The starting design is a nanobody (VHH) set against the bacterial large ribosomal subunit protein uL23.

Target sequence: MKDPRQVLRTLLISEKSLASRAKNNDYVFEVDRNANKIDIKNAIEKLYNVKVEKVMTMNNPGKQRRMGRYRPGYTPEWKKAIVKLAKDQKIQEFENL

Starting design: QVQLQESGGGLVQPGGSLRLSCAASGRSISTYNMSWFRQAPGKEREFVAVAYKGGGDTFYADSVQGRFTVSRDDAKNTVYLQMNSLKPEDTAVYYCAIIARDESGWLRFYWGQGTQVTVSA

Modelled complex:
Amino acid sequence: MKDPRQVLRTLLISEKSLASRAKNNDYVFEVDRNANKIDIKNAIEKLYNVKVEKVMTMNNPGKQRRMGRYRPGYTPEWKKAIVKLAKDQKIQEFENL
Amino acid sequence: QVQLQESGGGLVQPGGSLRLSCAASGRSISTYNMSWFRQAPGKEREFVAVAYKGGGDTFYADSVQGRFTVSRDDAKNTVYLQMNSLKPEDTAVYYCAIIARDESGWLRFYWGQGTQVTVSA
């Protein structure tokens, strides 16, 4: 089981993530590429003392920013996790979202 | 350890403009999304804008879309908020923030001390 302290990379703030937070009590994280759903659930429950109802993961390919004639900027591959908390639960650390 | 220091707040008339700055130290901002929040009197702190790492992309709260522009200068380790067409409803303390892992592995906000913006009618 992966060390919970190494699983979460950041919380994503975007139009979609804010809408999902408001509608479904979901949080959207960037996570370690090698973390599975079990690792992510365990990390969030341990770190924030909440109950997770569901985890969905997606692997997002890195963006090659090959626009025009210049050499590309490059973003690495990253894993996204959508984490739904149990009813009436929230992560106090992120209450402002 | 990251420290954030906002500046550029002040008193301005409706329709006016202000430019806020947030200087970061202790960490390079180049690998972090940089955010602005604000807190009006008697209200909870609310999201305003984010400048994503990796160049160019931004996102804004509906209430400021089209009036505010967030930007970053990673070489100067600084993020900016250009606020145009200011309204009395924009009166708040403005905070710069990042979300980063602490030494214990918890993902949390790091906040600046804030800068006051007052838009008087």
């Amino acid at each position: 089981m992966k060390d919970p302290r190494q699983v979460l990379r950041t919380l994503l703030i975007s139009e979609k993530s804010l809408a999902s937070r408001a509608k479904n009590n979901d949080y959207v994280f960037e996570v370690d590429r090698n973390a599975n759903k079990i690792d992510i659930k365990n990390a969030i429950e341990k770190l924030y003392n909440v109950k997770v109802e569901k985890v969905m993961t997606m692997n997002n390919p890195g963006k090659q920013r090959r626009m025009g004639r210049y050499r590309p900027g490059y973003t690495p591959e990253w894993k996204k996790a959508i984490v739904k908390l149990a009813k009436d639960q929230k992560i106090q650390e992120f209450e402002n979202l | 350890q990251v420290q954030l220091q906002e500046s550029g707040g002040g008193l301005v008339q409706p329709g006016g403009s202000l430019r806020l700055s947030c200087a970061a130290s202790g960490r390079s901002i180049s690998t972090y999304n940089m955010s602005w929040f604000r807190q009006a009197p008697g209200k909870e702190r609310e999201f305003v804008a984010v400048a994503y790492k990796g160049g160019g992309d931004t996102f804004y709260a509906d209430s400021v879309q089209g009036r505010f522009t967030v930007s970053r200068d990673d070489a100067k380790n600084t993020v900016y908020l250009q606020m145009n067409s200011l309204k009395p409803e924009d009166t708040a303390v403005y905070y710069c923030a990042i979300i980063a892992r602490d030494e214990s592995g918890w993902l949390r906000f790091y906040w600046g001390q804030g800068t006051q913006v007052t838009v008087s009618a």

Numbering runs sequentially along each chain, not by an antibody scheme. The binder's CDR3 lies across the target's R9–L11 strand and reaches helix residues L47 and Y48 and loop residue F94. CDR2 meets the target's I13–L18 stretch, E30 and R65, while framework residues F37 and F47 rest on target L97 and I13, respectively. Every structure and every effect on binding here is computed, not measured. Edits are always to the binder, and each variant is compared with the parent sequence, the best design up to that point.

The first variant is K53V/F59H/R101K. In CDR2, K53 forms a salt bridge with target E30, and F59 lies against S14, E15 and L18. In CDR3, R101 hydrogen-bonds to target Q6 and the L8 backbone, close to the like-charged R9. Carrying these edits, the binder is predicted to bind far worse than the parent sequence. No reliable pose emerges. Valine cannot keep the salt bridge, but any of the edits could be responsible.

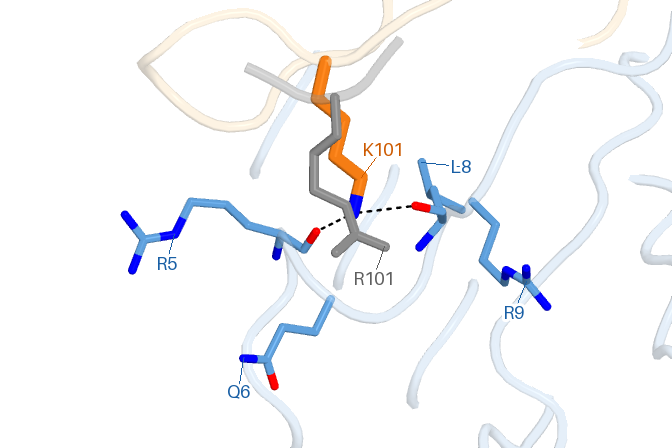
R101K beside target R5, Q6, L8 and R9, with the old side chain gray, the new one orange and the target's residues blue. Each close-up shows one of several predicted models, with close polar atoms joined by dashes; a bond that most other predictions lack is treated as absent in the text.

Y52K replaces a CDR2 tyrosine that hydrogen-bonds to the backbone of target I13. On this prediction, it would make binding much weaker. The complex is too uncertain to read, though a positive charge may be unwelcome beside hydrophobic I13.

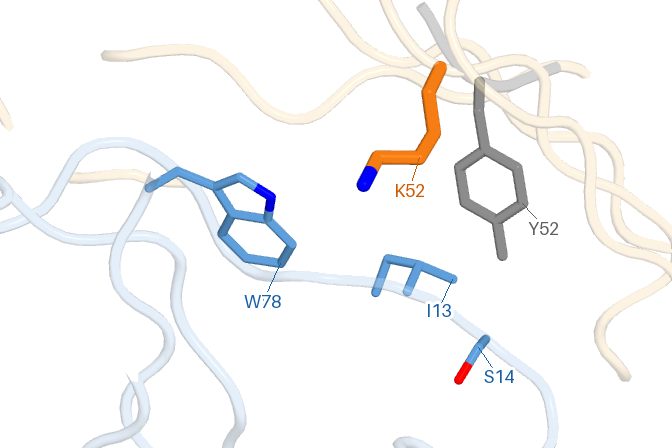
Y52K with target I13, S14 and W78.

R101H/L107F pairs another change at R101 with one at CDR3's L107, which nestles among target L8, R9, T10, F29 and F94 and makes a backbone hydrogen bond to Y48. As far as predicted binding goes, the pair is strongly detrimental. The binder has no clear placement. A rigid ring may fit leucine's niche poorly, although the histidine could matter as much.

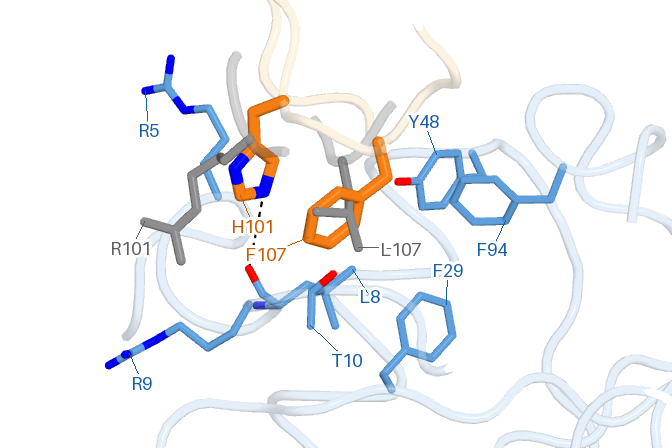
R101H/L107F with target R5, L8, R9, T10, F29, Y48 and F94.

L107Y/R108K changes the same leucine and its neighbour, which only grazes target E93 and F94. With these edits, the binder is expected to bind far worse, and its position is unresolved. Since R108K keeps the charge at a marginal contact, the bulkier, more polar tyrosine is the likelier cause.

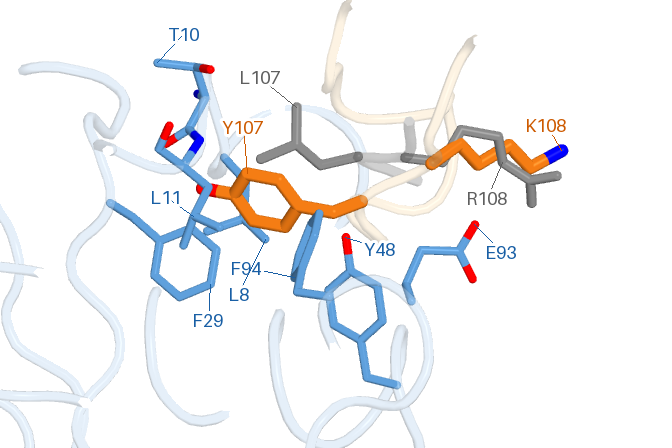
L107Y/R108K laid onto the earlier design's pose, with target L8, T10, L11, F29, Y48, E93 and F94.

R101Q/W106Y alters the arginine near target R9 and a CDR3 tryptophan that covers target L47 and Y48 and hydrogen-bonds to the L47 backbone. The pair would make predicted binding stronger. Y106 keeps the tryptophan's contacts, while Q101 gives up Q6 and bonds to the backbones of R5 and L8. Glutamine plausibly supplies hydrogen bonds without repelling R9, though neither edit is tested alone. Both enter the parent sequence.

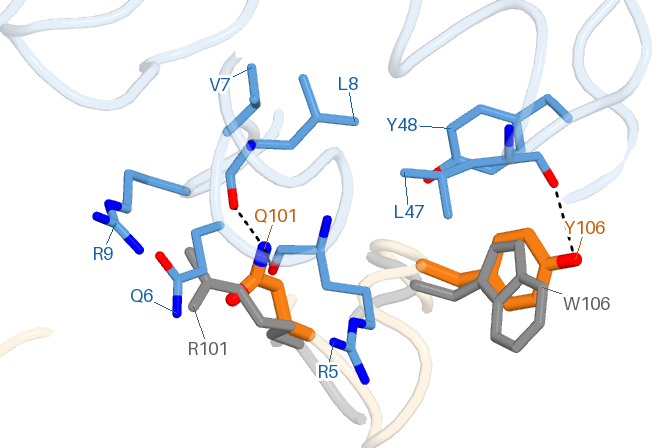
R101Q/W106Y with target R5, Q6, L8, R9, L47 and Y48.

F59L/I99P changes F59, now against target I13, S14, E15 and L18, and CDR3's I99, which touches L11 and F94. For modelled binding, the combination is very harmful. No dependable pose is found. Proline may distort the base of CDR3, and leucine offers less surface than phenylalanine.

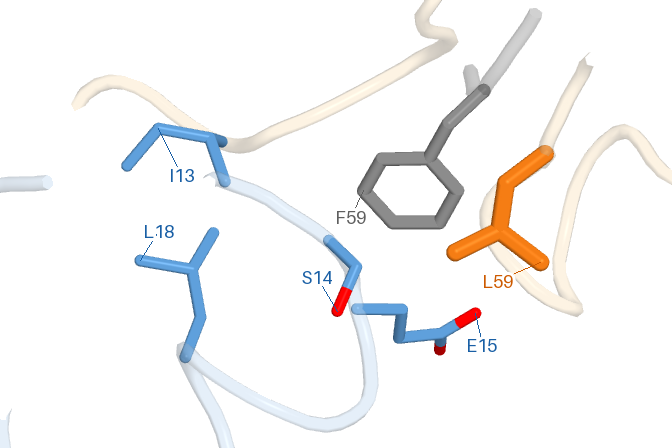
F59L with target I13, S14, E15 and L18.

F59L/Q101Y/L107S repeats the F59 edit and replaces both the glutamine bonded to the target's R5 and L8 backbones and the leucine against L8–T10, F29 and F94. Carrying all three, the binder is predicted to bind far worse, with no settled placement. Small, polar serine probably leaves leucine's niche unfilled, but its share of the loss is unknown.

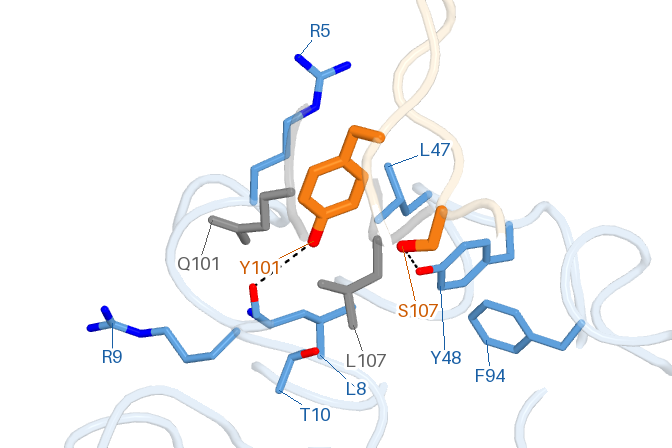
Q101Y/L107S with target R5, L8, R9, T10, L47, Y48 and F94.

S35T/F59D/L107F combines changes at F59 and L107 with one at a CDR1 serine that only brushes target I13. On this prediction, binding would be weaker. T35 remains peripheral. D59 touches S14 and bonds to the E15 backbone but leaves I13 and L18, while binder F47 picks up S14, E15 and L18. F107 loses F29, and the binder's I99 and Q101 lose their contact with F94 and bond to L8, respectively. Poorer seating of CDR3 and lost hydrophobic contact at 59 could both contribute.

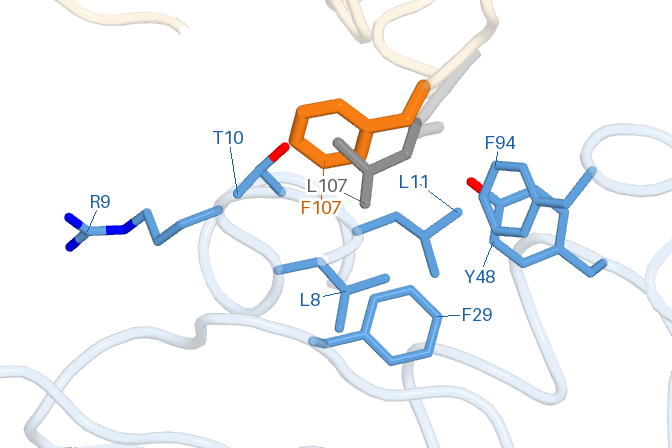
L107F with target L8, R9, T10, L11, F29, Y48 and F94.

Y52D/G56Y/Y106R replaces the tyrosine bonded to target I13, a CDR2 glycine with no lasting contact, and the tyrosine over L47 and Y48. As far as computed binding goes, the set is beneficial. D52 makes no steady contact, Y56 lies against target R65 and T75, and R106 keeps the earlier contacts while adding a salt bridge to E93. Binder F47 gains S14 and L18 as F59 loses S14 and E15. The new contacts may explain the gain, though none is isolated. Y52's hydrogen bond appears dispensable here, which points to lysine itself as the trouble in Y52K. All three edits are carried forward.

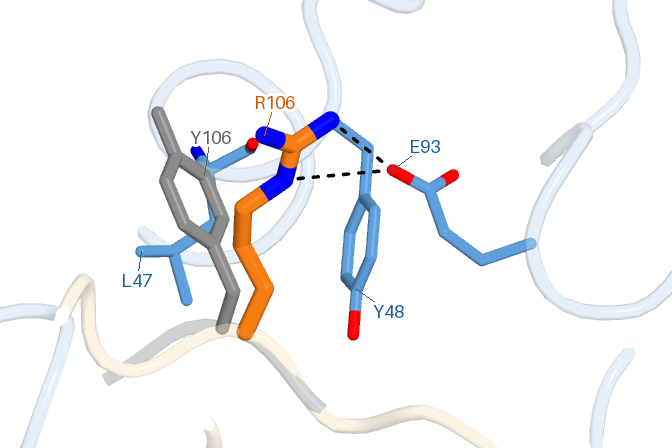
Y106R with target L47, Y48 and E93.

Y56W/I99Y enlarges the tyrosine on target R65 and T75 and the isoleucine that now sits on L11 and I13. So edited, the binder is predicted to bind far worse. Its pose is uncertain, and crowding at either site is a possible cause.

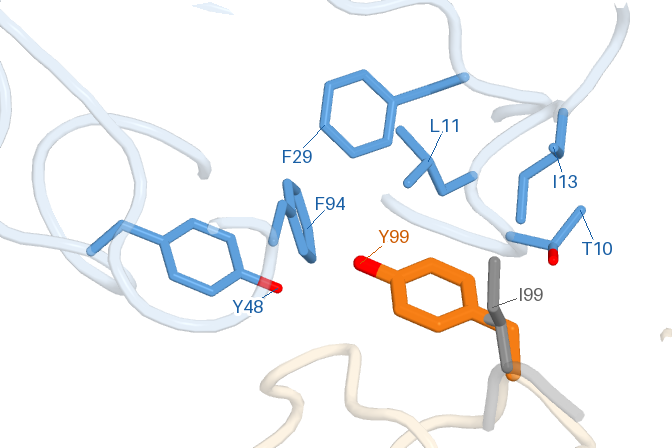
I99Y with target T10, L11, I13, F29, Y48 and F94.

D57W/S104K replaces a CDR2 aspartate salt-bridged to target R65 and a CDR3 serine at the fringe of R5 and L47. The pair would make predicted binding weaker. W57 touches K63 instead, and K104 stays marginal. Losing an acid beside the basic K63 and R65 may be the cost, as may adding a lysine near R5.

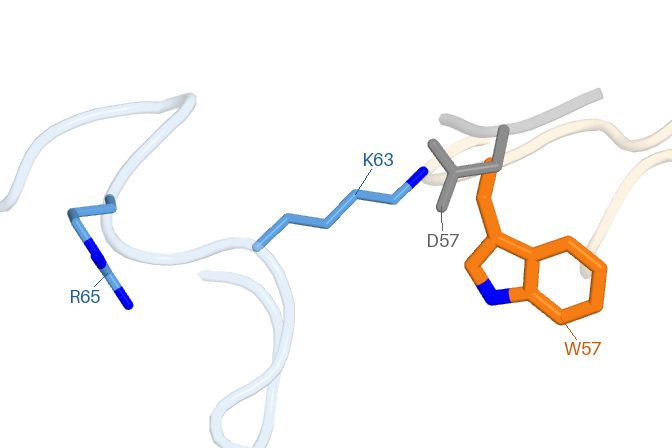
D57W with target K63 and R65.

F109V shrinks a CDR3 residue lying against target I13 and F94. For predicted binding, the edit is beneficial. V109 touches F94 and L97. In the framework, F37 gains target L18 and W111 gains N96, while R45 loses L97. The smaller hydrophobic side chain may let the framework settle more snugly. V109 joins the parent sequence.

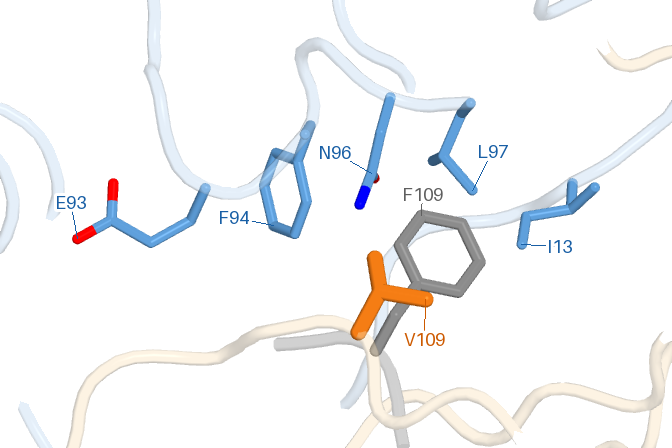
F109V with target I13, E93, F94, N96 and L97.

R106I replaces the arginine that lies on target L47 and Y48 and pairs with E93. Carrying it, the binder is expected to bind about as well as the parent sequence. I106 retains only Y48, which suggests that the salt bridge adds little or that hydrophobic contact makes up for it. The parent sequence keeps R106.

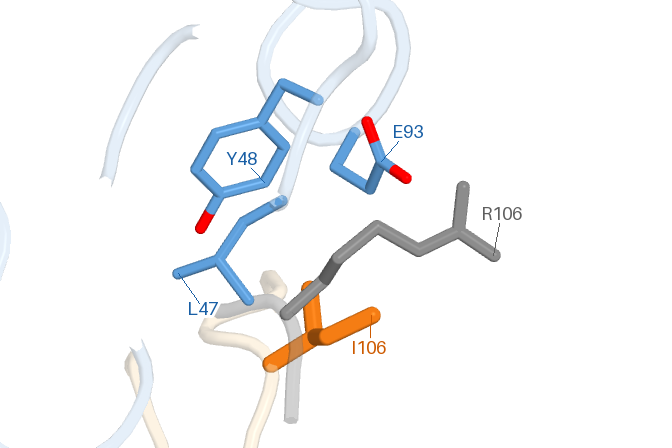
R106I with target L47, Y48 and E93.

E103S/S104D/V109F changes a CDR3 glutamate with no steady contact, the serine skirting target R5 and L47, and the valine on F94 and L97. On this prediction, binding would be weaker. S103 and D104 contribute little or no contact. F109 adds L11 and I13, and binder R45 regains L97, but F37 loses L97, F47 loses L18 and W111 loses N96. This fits the idea that a ring at 109 displaces the framework, although the other edits may play a part.

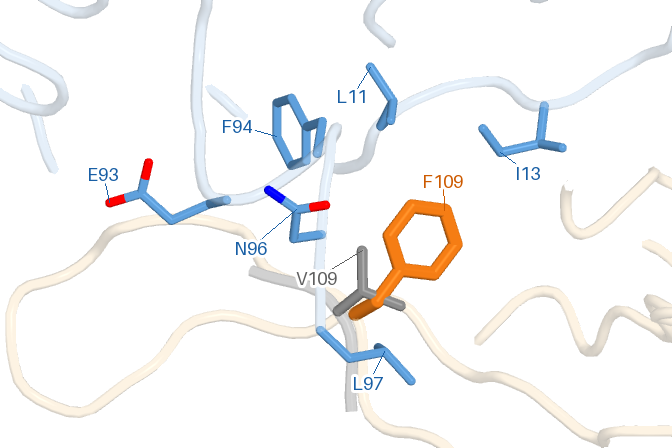
V109F with target L11, I13, E93, F94, N96 and L97.

L107I/V109E changes the leucine among target L8–T10, F29 and F94, and the valine on F94 and L97. As far as modelled binding goes, the pair is severely detrimental. No trustworthy pose results. Glutamate would bring charge onto a hydrophobic patch, and isoleucine's different branching may also fit badly.

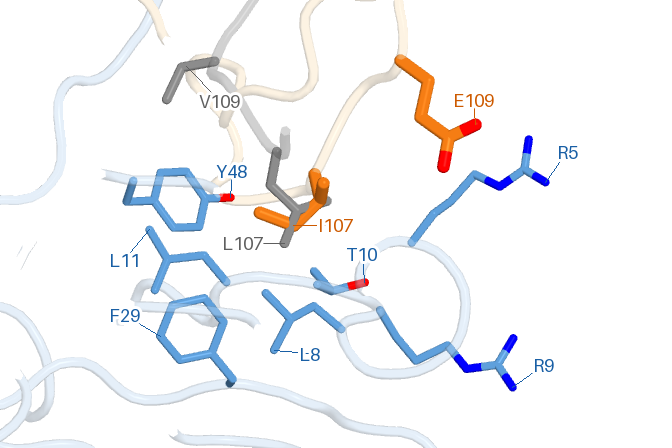
L107I/V109E with target R5, L8, R9, T10, L11, F29 and Y48.

R106K/L107F changes the arginine paired with target E93 and the adjacent leucine. With both edits, the binder is predicted to bind worse. K106 preserves the salt bridge and the L47 and Y48 contacts, whereas F107 again loses F29. Since position 106 accepts even isoleucine, the phenylalanine is the likelier cause.

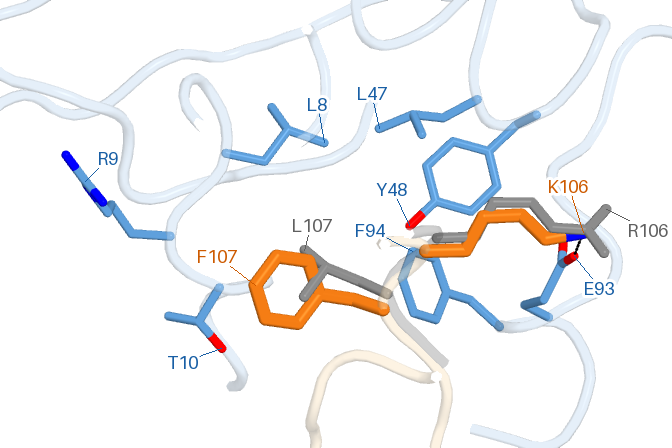
R106K/L107F with target L8, R9, T10, L47, Y48, E93 and F94.

Y56S/S104T/L107S replaces the tyrosine on target R65 and T75, the peripheral S104, and the leucine that reaches F29. The set would make predicted binding much weaker. The binder cannot be placed with confidence, perhaps because the serines strip contact surface from both CDR2 and CDR3.

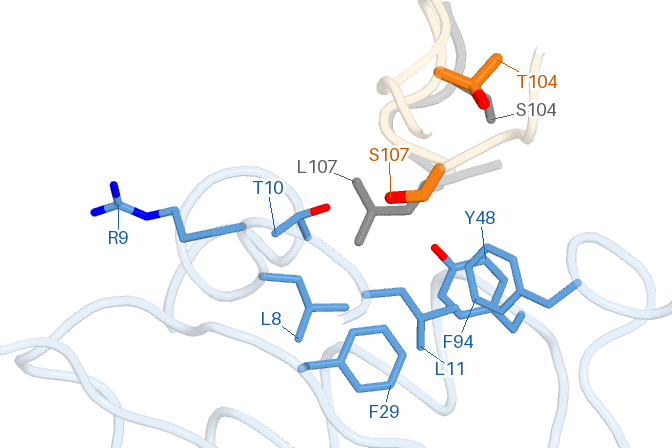
S104T/L107S with target L8, R9, T10, L11, F29, Y48 and F94.

The best design overall carries Y52D/G56Y/R101Q/W106R/F109V. It is predicted to bind far better than the starting design, with a confidently modelled interface.

Final design: QVQLQESGGGLVQPGGSLRLSCAASGRSISTYNMSWFRQAPGKEREFVAVADKGGYDTFYADSVQGRFTVSRDDAKNTVYLQMNSLKPEDTAVYYCAIIAQDESGRLRVYWGQGTQVTVSA

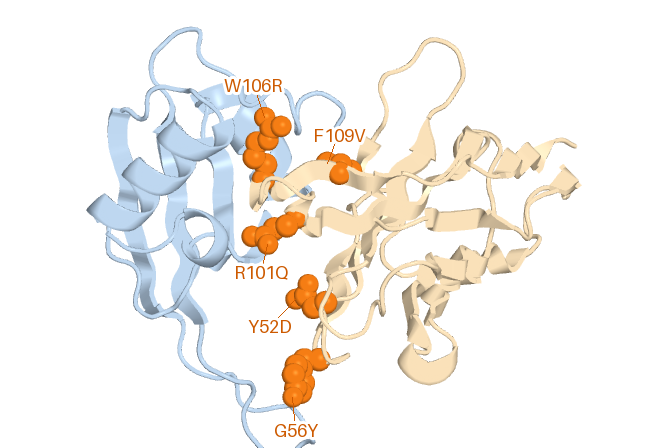
The whole final complex, with the target pale blue, the binder pale orange and the side chains that differ from the start as orange spheres.

Against this target, the predictions favor a hydrophobic centre of closely fitting side chains. Binder L107 sits among target L8–T10, F29 and F94, and every variant replacing it fares worse, though always alongside other edits. I99 covers target L11 and I13, and valine is preferred to phenylalanine at 109, against F94 and L97. The framework aromatics F37, F47 and W111 extend this surface over the target's I13–L18 stretch, N96 and L97.

Around that centre, the favored designs have a neutral hydrogen-bonding residue at 101 near target R5 and R9, lysine at 53 opposite E30, and tyrosine at 56 on R65 and T75. Aspartate at 57 and phenylalanine at 59 are worth keeping on weaker evidence, since neither is among the final design's main contacts. Position 106 is permissive, with its accepted side chains all touching target Y48. The clearest things to avoid are lysine at 52 and a return to phenylalanine at 109. Combined edits also argue against rings or serine at 107, proline or tyrosine at 99, and an acid at 109.